# Shaping an antibody Fv against FeoA

This site on FeoA from Methanobacteriaceae poses a mixed chemical problem: a loop rich in nonpolar residues lies beside strands bearing charged side chains. A binder has to cover the nonpolar surface while leaving nearby polar groups with water or a partner.

Target sequence: MTTVNDLKPGETGIVKRHKVKGSLGKHLKEMGLVNGTPIKLERVAPLGYPVEIRIQGFSLALRKEEAESIELE

Starting Fv: VH: EVQLVESGGGLVQPGGSLRLSCAASGFTISDYYMNWVRQAPGKGLEWVGQIASKLVDGTTHYAESVKGRFTISRDDSKNSLYLQMNSLKTEDTAVYYCARADWEKYPYAYWGQGTTVTVSS VL: DIVMTQTPLSLSVTPGQPASISCKSSQSVLFAGQINLLNWVLQKPGQSPQRLIYEASKRYSGVPDRFSGSGSGTDFTLKISRVEAEDVGVYYCMQALIGVTFGQGTKLEIK

Predicted structure:
């Protein structure tokens, strides 16, 4: 299973599904995060977390648990 | 259980070289950003440098005070981190710690006991 | 480089009384506009550093709830609501947005 954690900086994946919990999960659903949505890993913080993603024109910070919950095609 | 054990410290003359080791157990070292941090006698903590996880090809970064003289490397088969120190100066005298940076929620959650480097004539 | 400045550099506290330590960064440590990459560590006498707080305000597992962190951007505070004898040591703030840098340390002693 491939997730956002498997992307390298600059790579784009296509969302298959996500199980992101809490307020971030609600925010992602409100933005229309669905099967087929492109998601780009923009950068990784110096200690390896968090990561910054680009989705639907927005930037979001994800922790490892959150990035693992976004499955890619 | 996560453990980090530093070794290889000792007495060395200015201009000399020394290689420090950090043996990791309880986790796969190449999955994490690994750091060296030092502490001169009676002083505070100073970051020395890091090596990134294998996902980003183990890219290294260094503090300005050691750039060009120190090299961080990793041997995945031995699950070990190394610090090669060349052109040593008396101001490099310190206890050297290796530390694991977790990208989840525990940055610097694990530190070794430290190994002492003394640079003097 | 991001410079981390701690105040005070030394504290003497009566047991049971609160303590407060300030950490100011020369520029914002906010990642992606969302997460403060600011940590607190404690070095007890004769020991290696140990974890306390990450993301400015989150306690590591096993850290007593008398420790709390707050702040955002450039101004951060570590508070100990009731100091105990085991809390003696040197406290460091640390940023991890651009490289890694530590504050000078704050030595906490019991009076």
């Amino acid at each position: 299973m491939t997730t956002v954690n498997d992307l390298k900086p600059g790579e784009t994946g296509i969302v298959k599904r996500h199980k992101v919990k809490g307020s971030l999960g609600k925010h992602l659903k409100e933005m229309g995060l669905v099967n087929g949505t492109p998601i780009k890993l923009e950068r990784v913080a110096p200690l390896g977390y968090p990561v910054e993603i680009r989705i639907q024109g927005f930037s979001l910070a994800l922790r490892k648990e959150e990035a693992e919950s976004i499955e890619l095609e | 259980e996560v453990q980090l054990v530093e070794s290889g410290g000792g007495l060395v003359q200015p201009g000399g070289s020394l290689r420090l080791s950090c043996a990791a157990s309880g986790f796969t070292i190449s999955d994490y950003y690994m750091n060296w941090v030092r502490q001169a006698p009676g002083k505070g903590l100073e970051w020395v440098g890091q090596i990134a996880s294998k996902l980003v090809d183990g890219t290294t970064h260094y503090a300005e005070s050691v750039k060009g003289r120190f090299t961080i490397s990793r041997d995945d088969s031995k699950n070990s981190l190394y610090l090669q120190m060349n052109s040593l100066k008396t101001e490099d005298t310190a206890v050297y710690y290796c530390a694991r940076a977790d990208w989840e929620k525990y940055p610097y959650a694990y530190w070794g006991q430290g190994t002492t480097v003394t640079v003097s004539s | 480089d991001i410079v981390m400045t701690q105040t005070p550099l030394s504290l003497s506290v009566t047991p049971g009384q609160p303590a407060s330590i300030s950490c100011k960064s020369s520029q914002s440590v906010l990642f992606a506009g969302q997460i403060n990459l600011l940590n607190w560590v404690l070095q007890k006498p004769g020991q290696s550093p140990q974890r306390l707080i990450y993301e400015a305000s989150k306690r590591y597992s096993g850290v007593p709830d008398r420790f709390s962190g707050s702040g955002s951007g450039t101004d951060f505070t570590l508070k100990i609501s009731r100091v105990e004898a085991e809390d003696v040591g040197v406290y460091y703030c640390m940023q991890a947005l651009i490289g890694v840098t530590f504050g000078q340390g704050t030595k906490l002693e019991i009076k």

All structures and changes in binding described here are computed, not measured. Numbering is sequential along each chain. Binder residues carry VH or VL, and unprefixed residues belong to FeoA. Each round edits the best design so far, called the reference.

## The VL loops and the central FeoA loop

Round 1 combines VH D102L, at a position without steady target contact, with VL F31S, whose original ring lies against R43, A45, P50, V51, E52 and A61. Per the model, the pair probably lowers affinity, and it is dropped. The variant cannot be placed reliably. Serine would cover much less surface than phenylalanine, though either edit could be responsible.

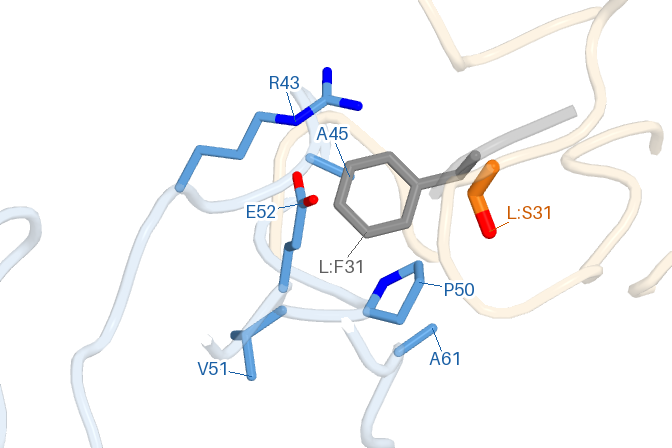
VL F31S laid onto the reference pose, with the old side chain gray, the new one orange and FeoA residues including R43, P50 and E52 blue. Each close-up shows one of several predicted models, with close polar atoms joined by dashes; the discussion ignores those that don't recur across predictions.

Round 2 makes VL Y54K and VL E55A. The framework tyrosine has no stable contact, while the glutamate forms a salt bridge with R63. It would seem that these edits leave predicted affinity lower, so the reference stands. No dependable pose emerges, but removing an acid and adding a base plausibly makes this region less welcoming to arginine.

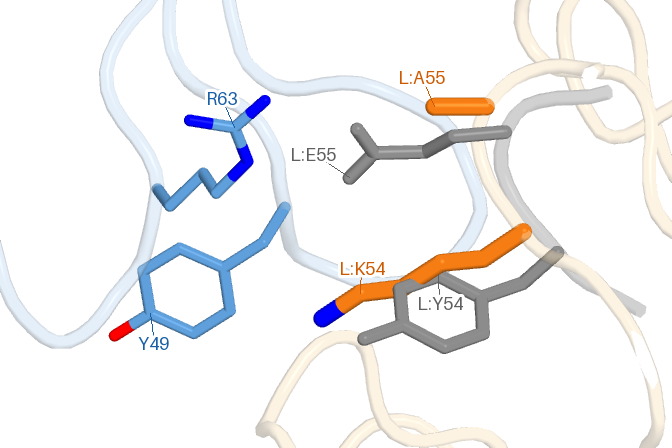
VL Y54K and VL E55A with FeoA Y49 and R63.

Round 3 pairs VH Y33F with VL I35Y. The original tyrosine rests on P46, L47 and G48, and the isoleucine on P50, A61 and R63. Modeling suggests that the binder loses affinity, and neither edit is kept. With the pose uncertain, contacts cannot tell whether the missing hydroxyl or the added bulk matters.

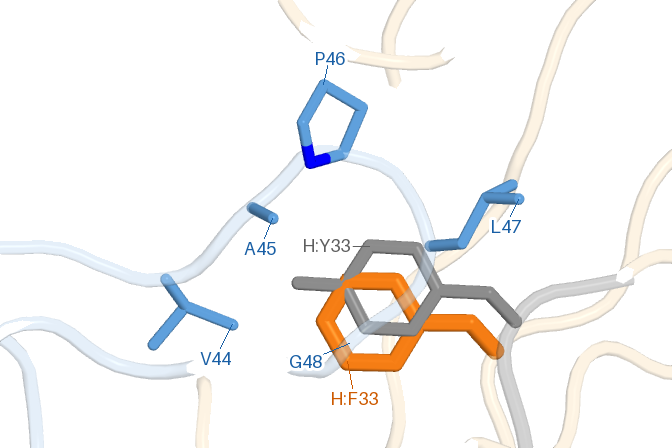
VH Y33F with the FeoA stretch from V44 to G48.

## CDR-H3 and the surrounding loops

For round 4, consider VH W103E and VL G99V. The tryptophan covers G48 and Y49, and the glycine grazes P46. Relative to the reference, predicted affinity is neither clearly raised nor lowered, and the pair is set aside. The new glutamate meets K64, but VH E104 loses its salt bridge to that lysine, so gains and losses may cancel. The valine still only grazes P46.

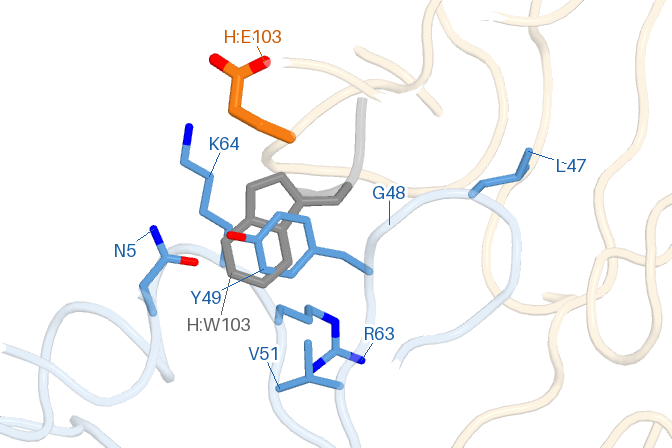
VH W103E with FeoA G48, Y49 and K64.

Round 5 makes VH D57F and VL L97T, replacing residues that lightly touch K8 and P46, respectively. Computed affinity following these edits is roughly maintained, and the reference stays. The phenylalanine leans on K8, and the threonine skims R43 and P46. VL F31 gains V44 while VH Y33 loses P46, which suggests an even exchange of packing.

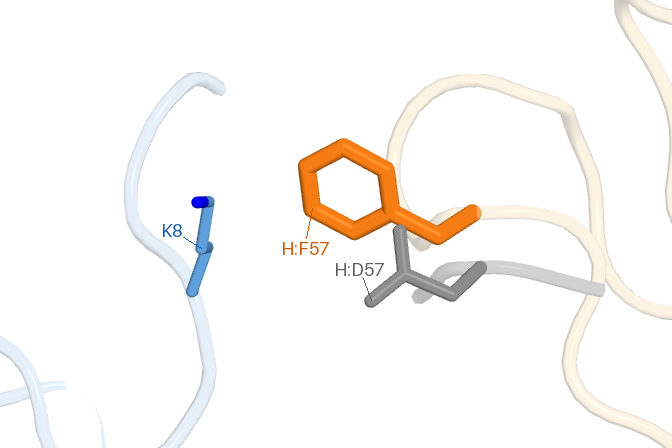
VH D57F with FeoA K8.

Round 6 tries VL F31V alone, replacing the ring that spans R43, A45, P50, V51, E52 and A61. Next to the reference, the variant is predicted to bind worse and is discarded. It has no reliable pose, but the single edit ties the loss to this position. Valine is nonpolar too, so the ring's reach and flat face probably matter.

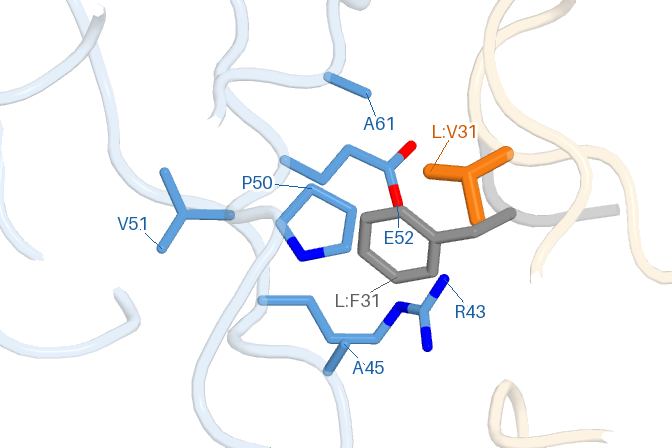
VL F31V with FeoA R43, A45, P50, V51, E52 and A61.

Round 7 makes VH W103P and VH P107G, both in CDR-H3. The tryptophan lies on G48 and Y49, while the original proline has no steady contact. Per the model, the pair probably boosts affinity by a large margin, and this variant becomes the reference. VH P103 sits against Y49 and K64, and VH G107 brushes L47. The unedited VH Y106 now covers Y49 and P50 and hydrogen bonds to R63, although VH E104 loses its K64 salt bridge and VH Y33 loses P46. Proline restricts a backbone and glycine frees it, so together they may reshape the loop to present VH Y106.

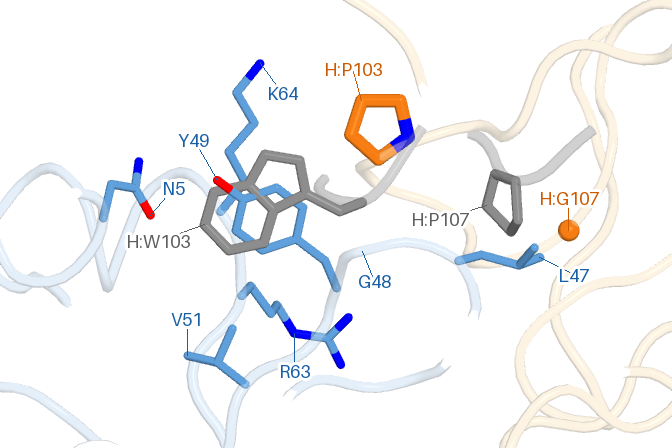
VH W103P and VH P107G with FeoA L47, Y49, R63 and K64.

## Contacts with the FeoA backbone

Round 8 tests VH Q50Y, where the glutamine hydrogen bonds to the P46 backbone. It would seem that the edit leaves predicted affinity lower, so glutamine stays. The tyrosine preserves that bond and adds packing on P46, as does VH Y33. These contacts do not explain the loss, though the larger ring may be hard to accommodate.

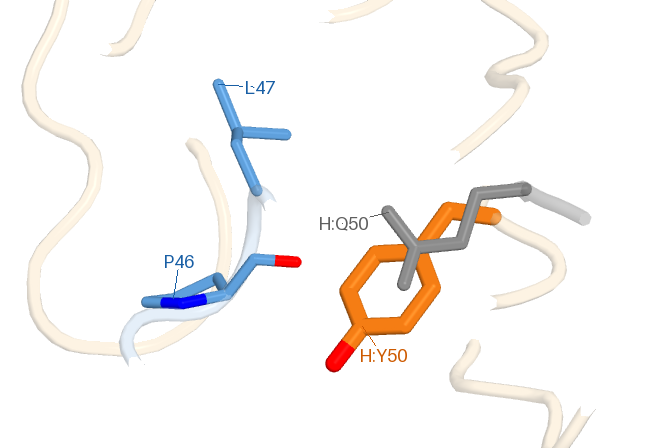
VH Q50Y with FeoA P46 and L47.

Round 9 combines VH Y106H and VL Q34G. The tyrosine engages Y49, P50 and R63, while the glutamine lies along L60 and A61 and bonds to the A61 backbone. Modeling suggests that the binder retains about the same affinity, and the reference is unchanged. Histidine keeps the tyrosine's neighbors but hydrogen bonds to the Y49 backbone, and VH P103 gains a backbone bond with K64. The glycine makes no lasting contact, and VL A32 and VL I35 lose packing. Gains on VH may offset losses on VL.

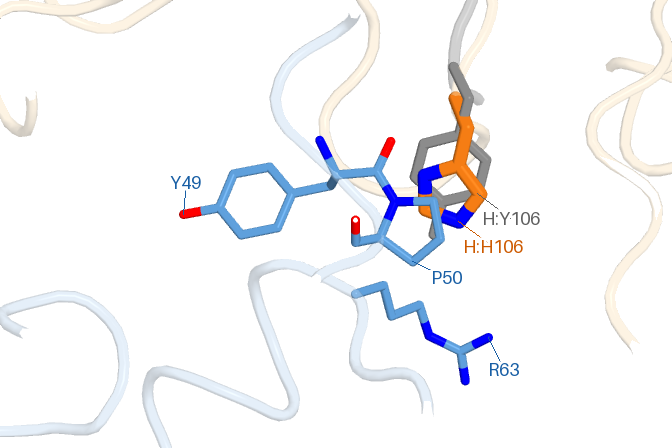
VH Y106H with FeoA Y49, P50 and R63.

For round 10, consider VH V56R, at a CDR-H2 valine that has no steady contact in the current reference. Predicted affinity is raised, and the edit is carried forward. The arginine hydrogen bonds to the backbone of N5 and L7, and VH L55 settles against N5. Its length and hydrogen bond donors probably let it use carbonyls that valine cannot.

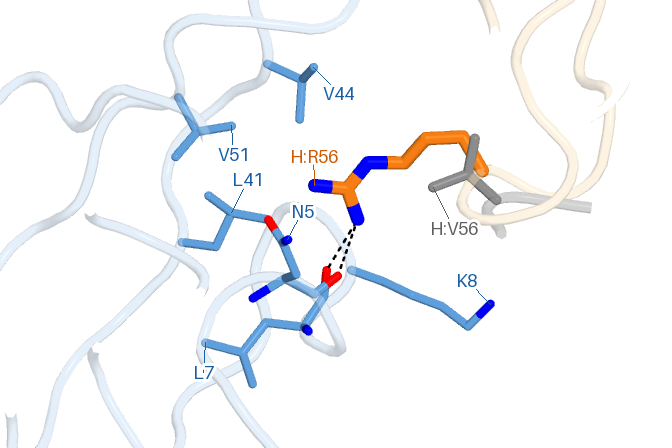
VH V56R with FeoA N5, L7 and K8.

Round 11 makes VH L55V and VH P103A. The leucine touches N5, and the proline touches Y49 and K64. Modeled affinity following these edits decreases, and both are dropped. Valine only skims N5 and K8, while alanine keeps the proline's partners. VH E104 comes near the like-charged E65, and VL Q34 loses packing on A61. Shorter reach, a looser CDR-H3 or charge repulsion could each contribute.

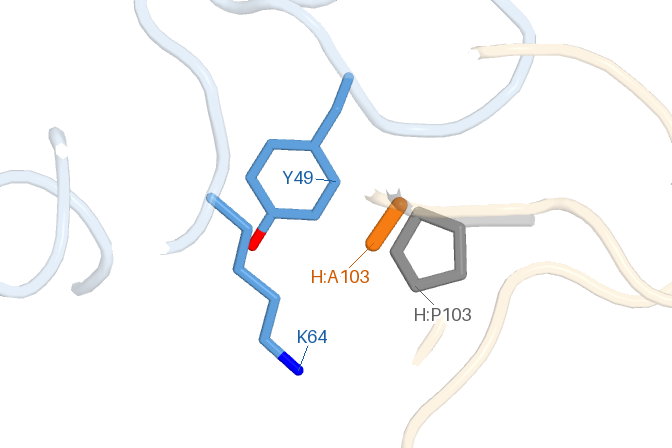
VH P103A with FeoA Y49 and K64.

## Around P46, L47 and P50

Round 12 introduces VL L37D, where leucine rests on P50. Next to the reference, this variant is expected to bind worse, so leucine remains. Aspartate makes only glancing contact with A45 and P50. A carboxylate is costly to take out of water, and this nonpolar patch probably offers little in return.

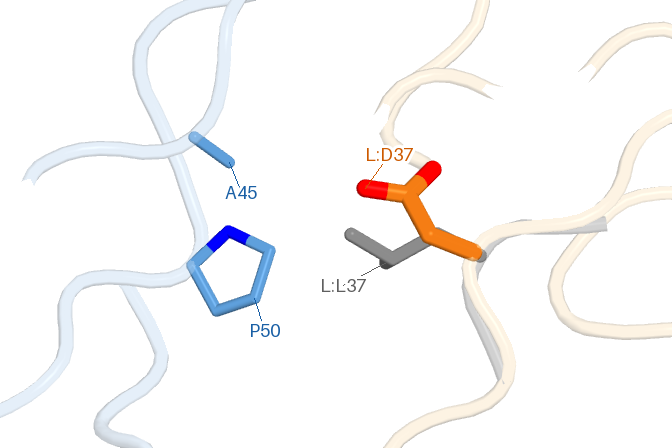
VL L37D with FeoA A45 and P50.

Round 13 tries VL I35Y by itself, replacing the isoleucine against P50, A61 and R63. Per the model, the edit probably does little to affinity, and it is not adopted. Tyrosine keeps those partners and adds a hydrogen bond to R63, which may merely replace one with water. This tolerance casts suspicion on VH Y33F in round 3, although the reference has changed since then.

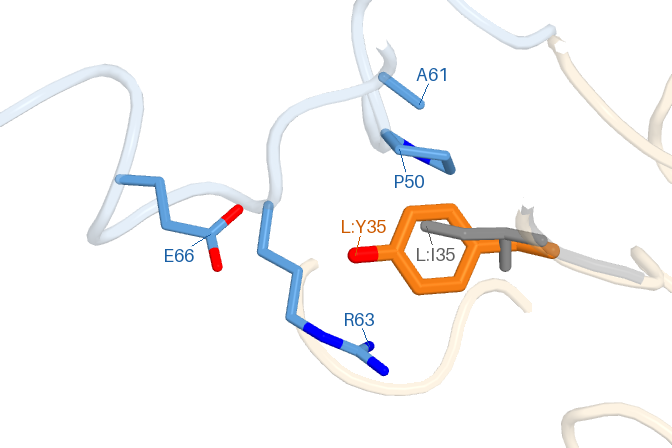
VL I35Y with FeoA P50, A61, R63 and E66.

Round 14 pairs VL L97A and VL G99W in CDR-L3. Both original residues brush P46, and the leucine also brushes R43. It would seem that the pair leaves predicted affinity higher, and the variant becomes the reference. Alanine remains at the margin, while tryptophan packs against P46. Aromatic faces suit proline rings, and the smaller valine in round 4 made no such contact. Tryptophan is thus a plausible contributor, though neither edit is tested alone.

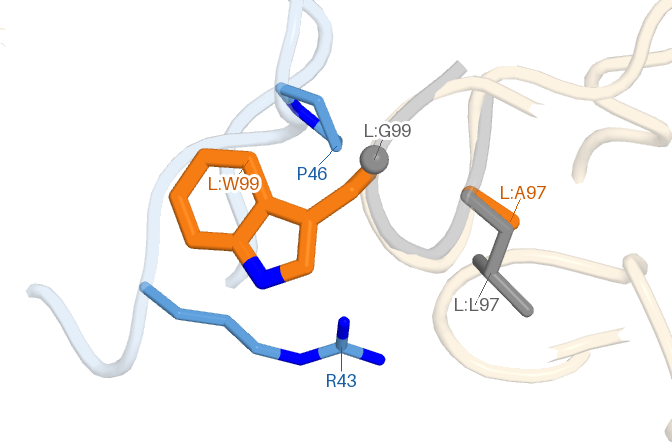
VL L97A and VL G99W with FeoA R43 and P46.

Round 15 makes VH Y108R and VL L37M. The tyrosine lies against L47, and the leucine against P50. Modeling suggests that the binder loses a great deal of affinity, and the reference holds. Methionine still reaches P50, but arginine finds no steady partner, and VH Y106 loses Y49, P50 and R63. New contacts from VL F31 to V44 and from VL Q34 to the S59 backbone do not compensate. A disturbed CDR-H3 is the likely cause, and either edit could contribute to it.

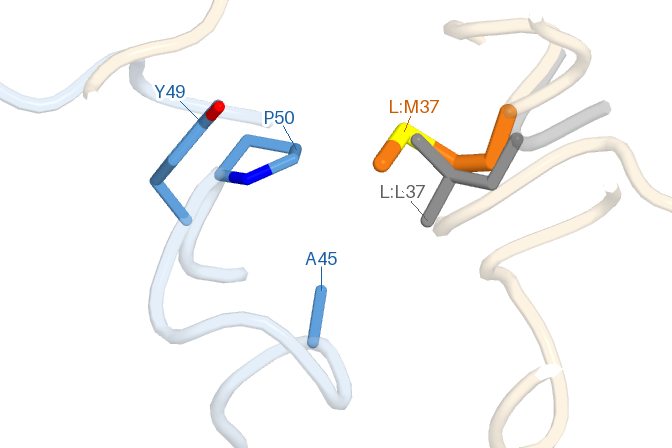
VL L37M with FeoA A45, Y49 and P50.

Round 16 combines VL F31G and VL I35L. The phenylalanine covers R43, A45, P50, V51 and E52, and the isoleucine meets P50, A61 and R63. Relative to the reference, predicted affinity is sharply lowered, and the pair is rejected. Glycine holds no stable contact, leucine keeps only P50, and VL Q34 loses L60 and A61, although VH R56 gains V44. Much of the CDR-L1 interface appears to come loose together.

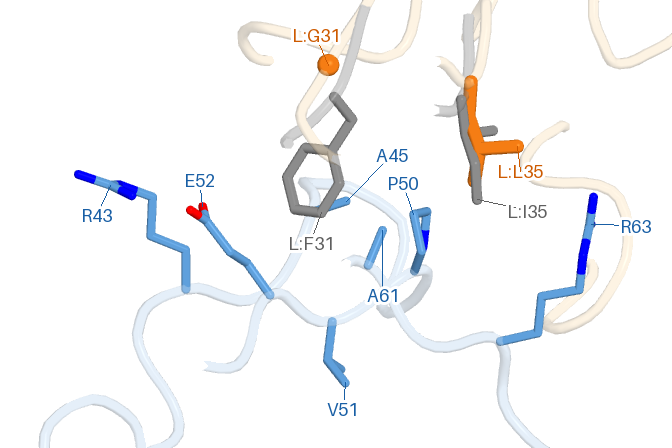
VL F31G and VL I35L with FeoA R43, P50, E52, A61 and R63.

## The whole interface

The best design comes from round 14 and is predicted to bind far better than the start. It carries VH V56R, VH W103P, VH P107G, VL L97A and VL G99W.

Final Fv: VH: EVQLVESGGGLVQPGGSLRLSCAASGFTISDYYMNWVRQAPGKGLEWVGQIASKLRDGTTHYAESVKGRFTISRDDSKNSLYLQMNSLKTEDTAVYYCARADPEKYGYAYWGQGTTVTVSS VL: DIVMTQTPLSLSVTPGQPASISCKSSQSVLFAGQINLLNWVLQKPGQSPQRLIYEASKRYSGVPDRFSGSGSGTDFTLKISRVEAEDVGVYYCMQAAIWVTFGQGTKLEIK

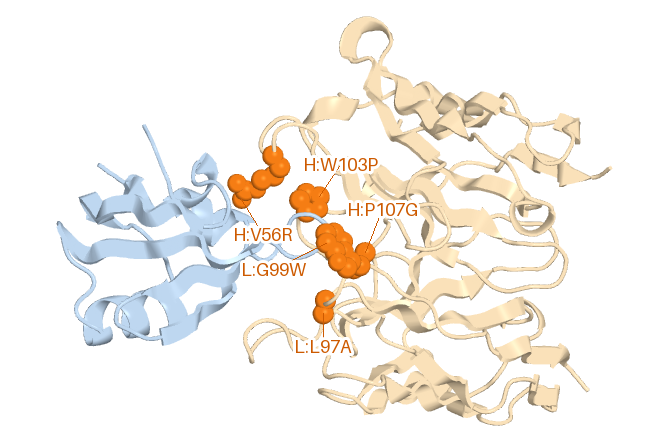
The final complex, with FeoA pale blue, the binder pale orange and side chains that differ from the start as orange spheres.

The predictions favor aromatic and nonpolar cover for the loop from A45 to P50. VL F31 spans the loop and adjoining strands, VL L37 meets P50, VH Y33 and VH Y108 touch L47, and VL W99, introduced with VL A97, covers P46. In CDR-H3, they favor VH P103 together with VH G107, and a ring at VH 106 facing Y49 and P50. VL 35 accepts isoleucine or tyrosine.

Around this core, the favored design uses long polar side chains. VH R56, VH Q50 and VL Q34 bond to the target backbone, while VL E55 pairs with R63 and VH D57 with K8.

The predictions argue against shrinking VL F31, placing an acid at VL 37 or putting tyrosine at VH 50. Paired edits also suggest caution about replacing VH Y33, VH Y108 or VL E55. An added contact does not always raise predicted affinity, so each edit is best judged together with its effect on neighboring residues.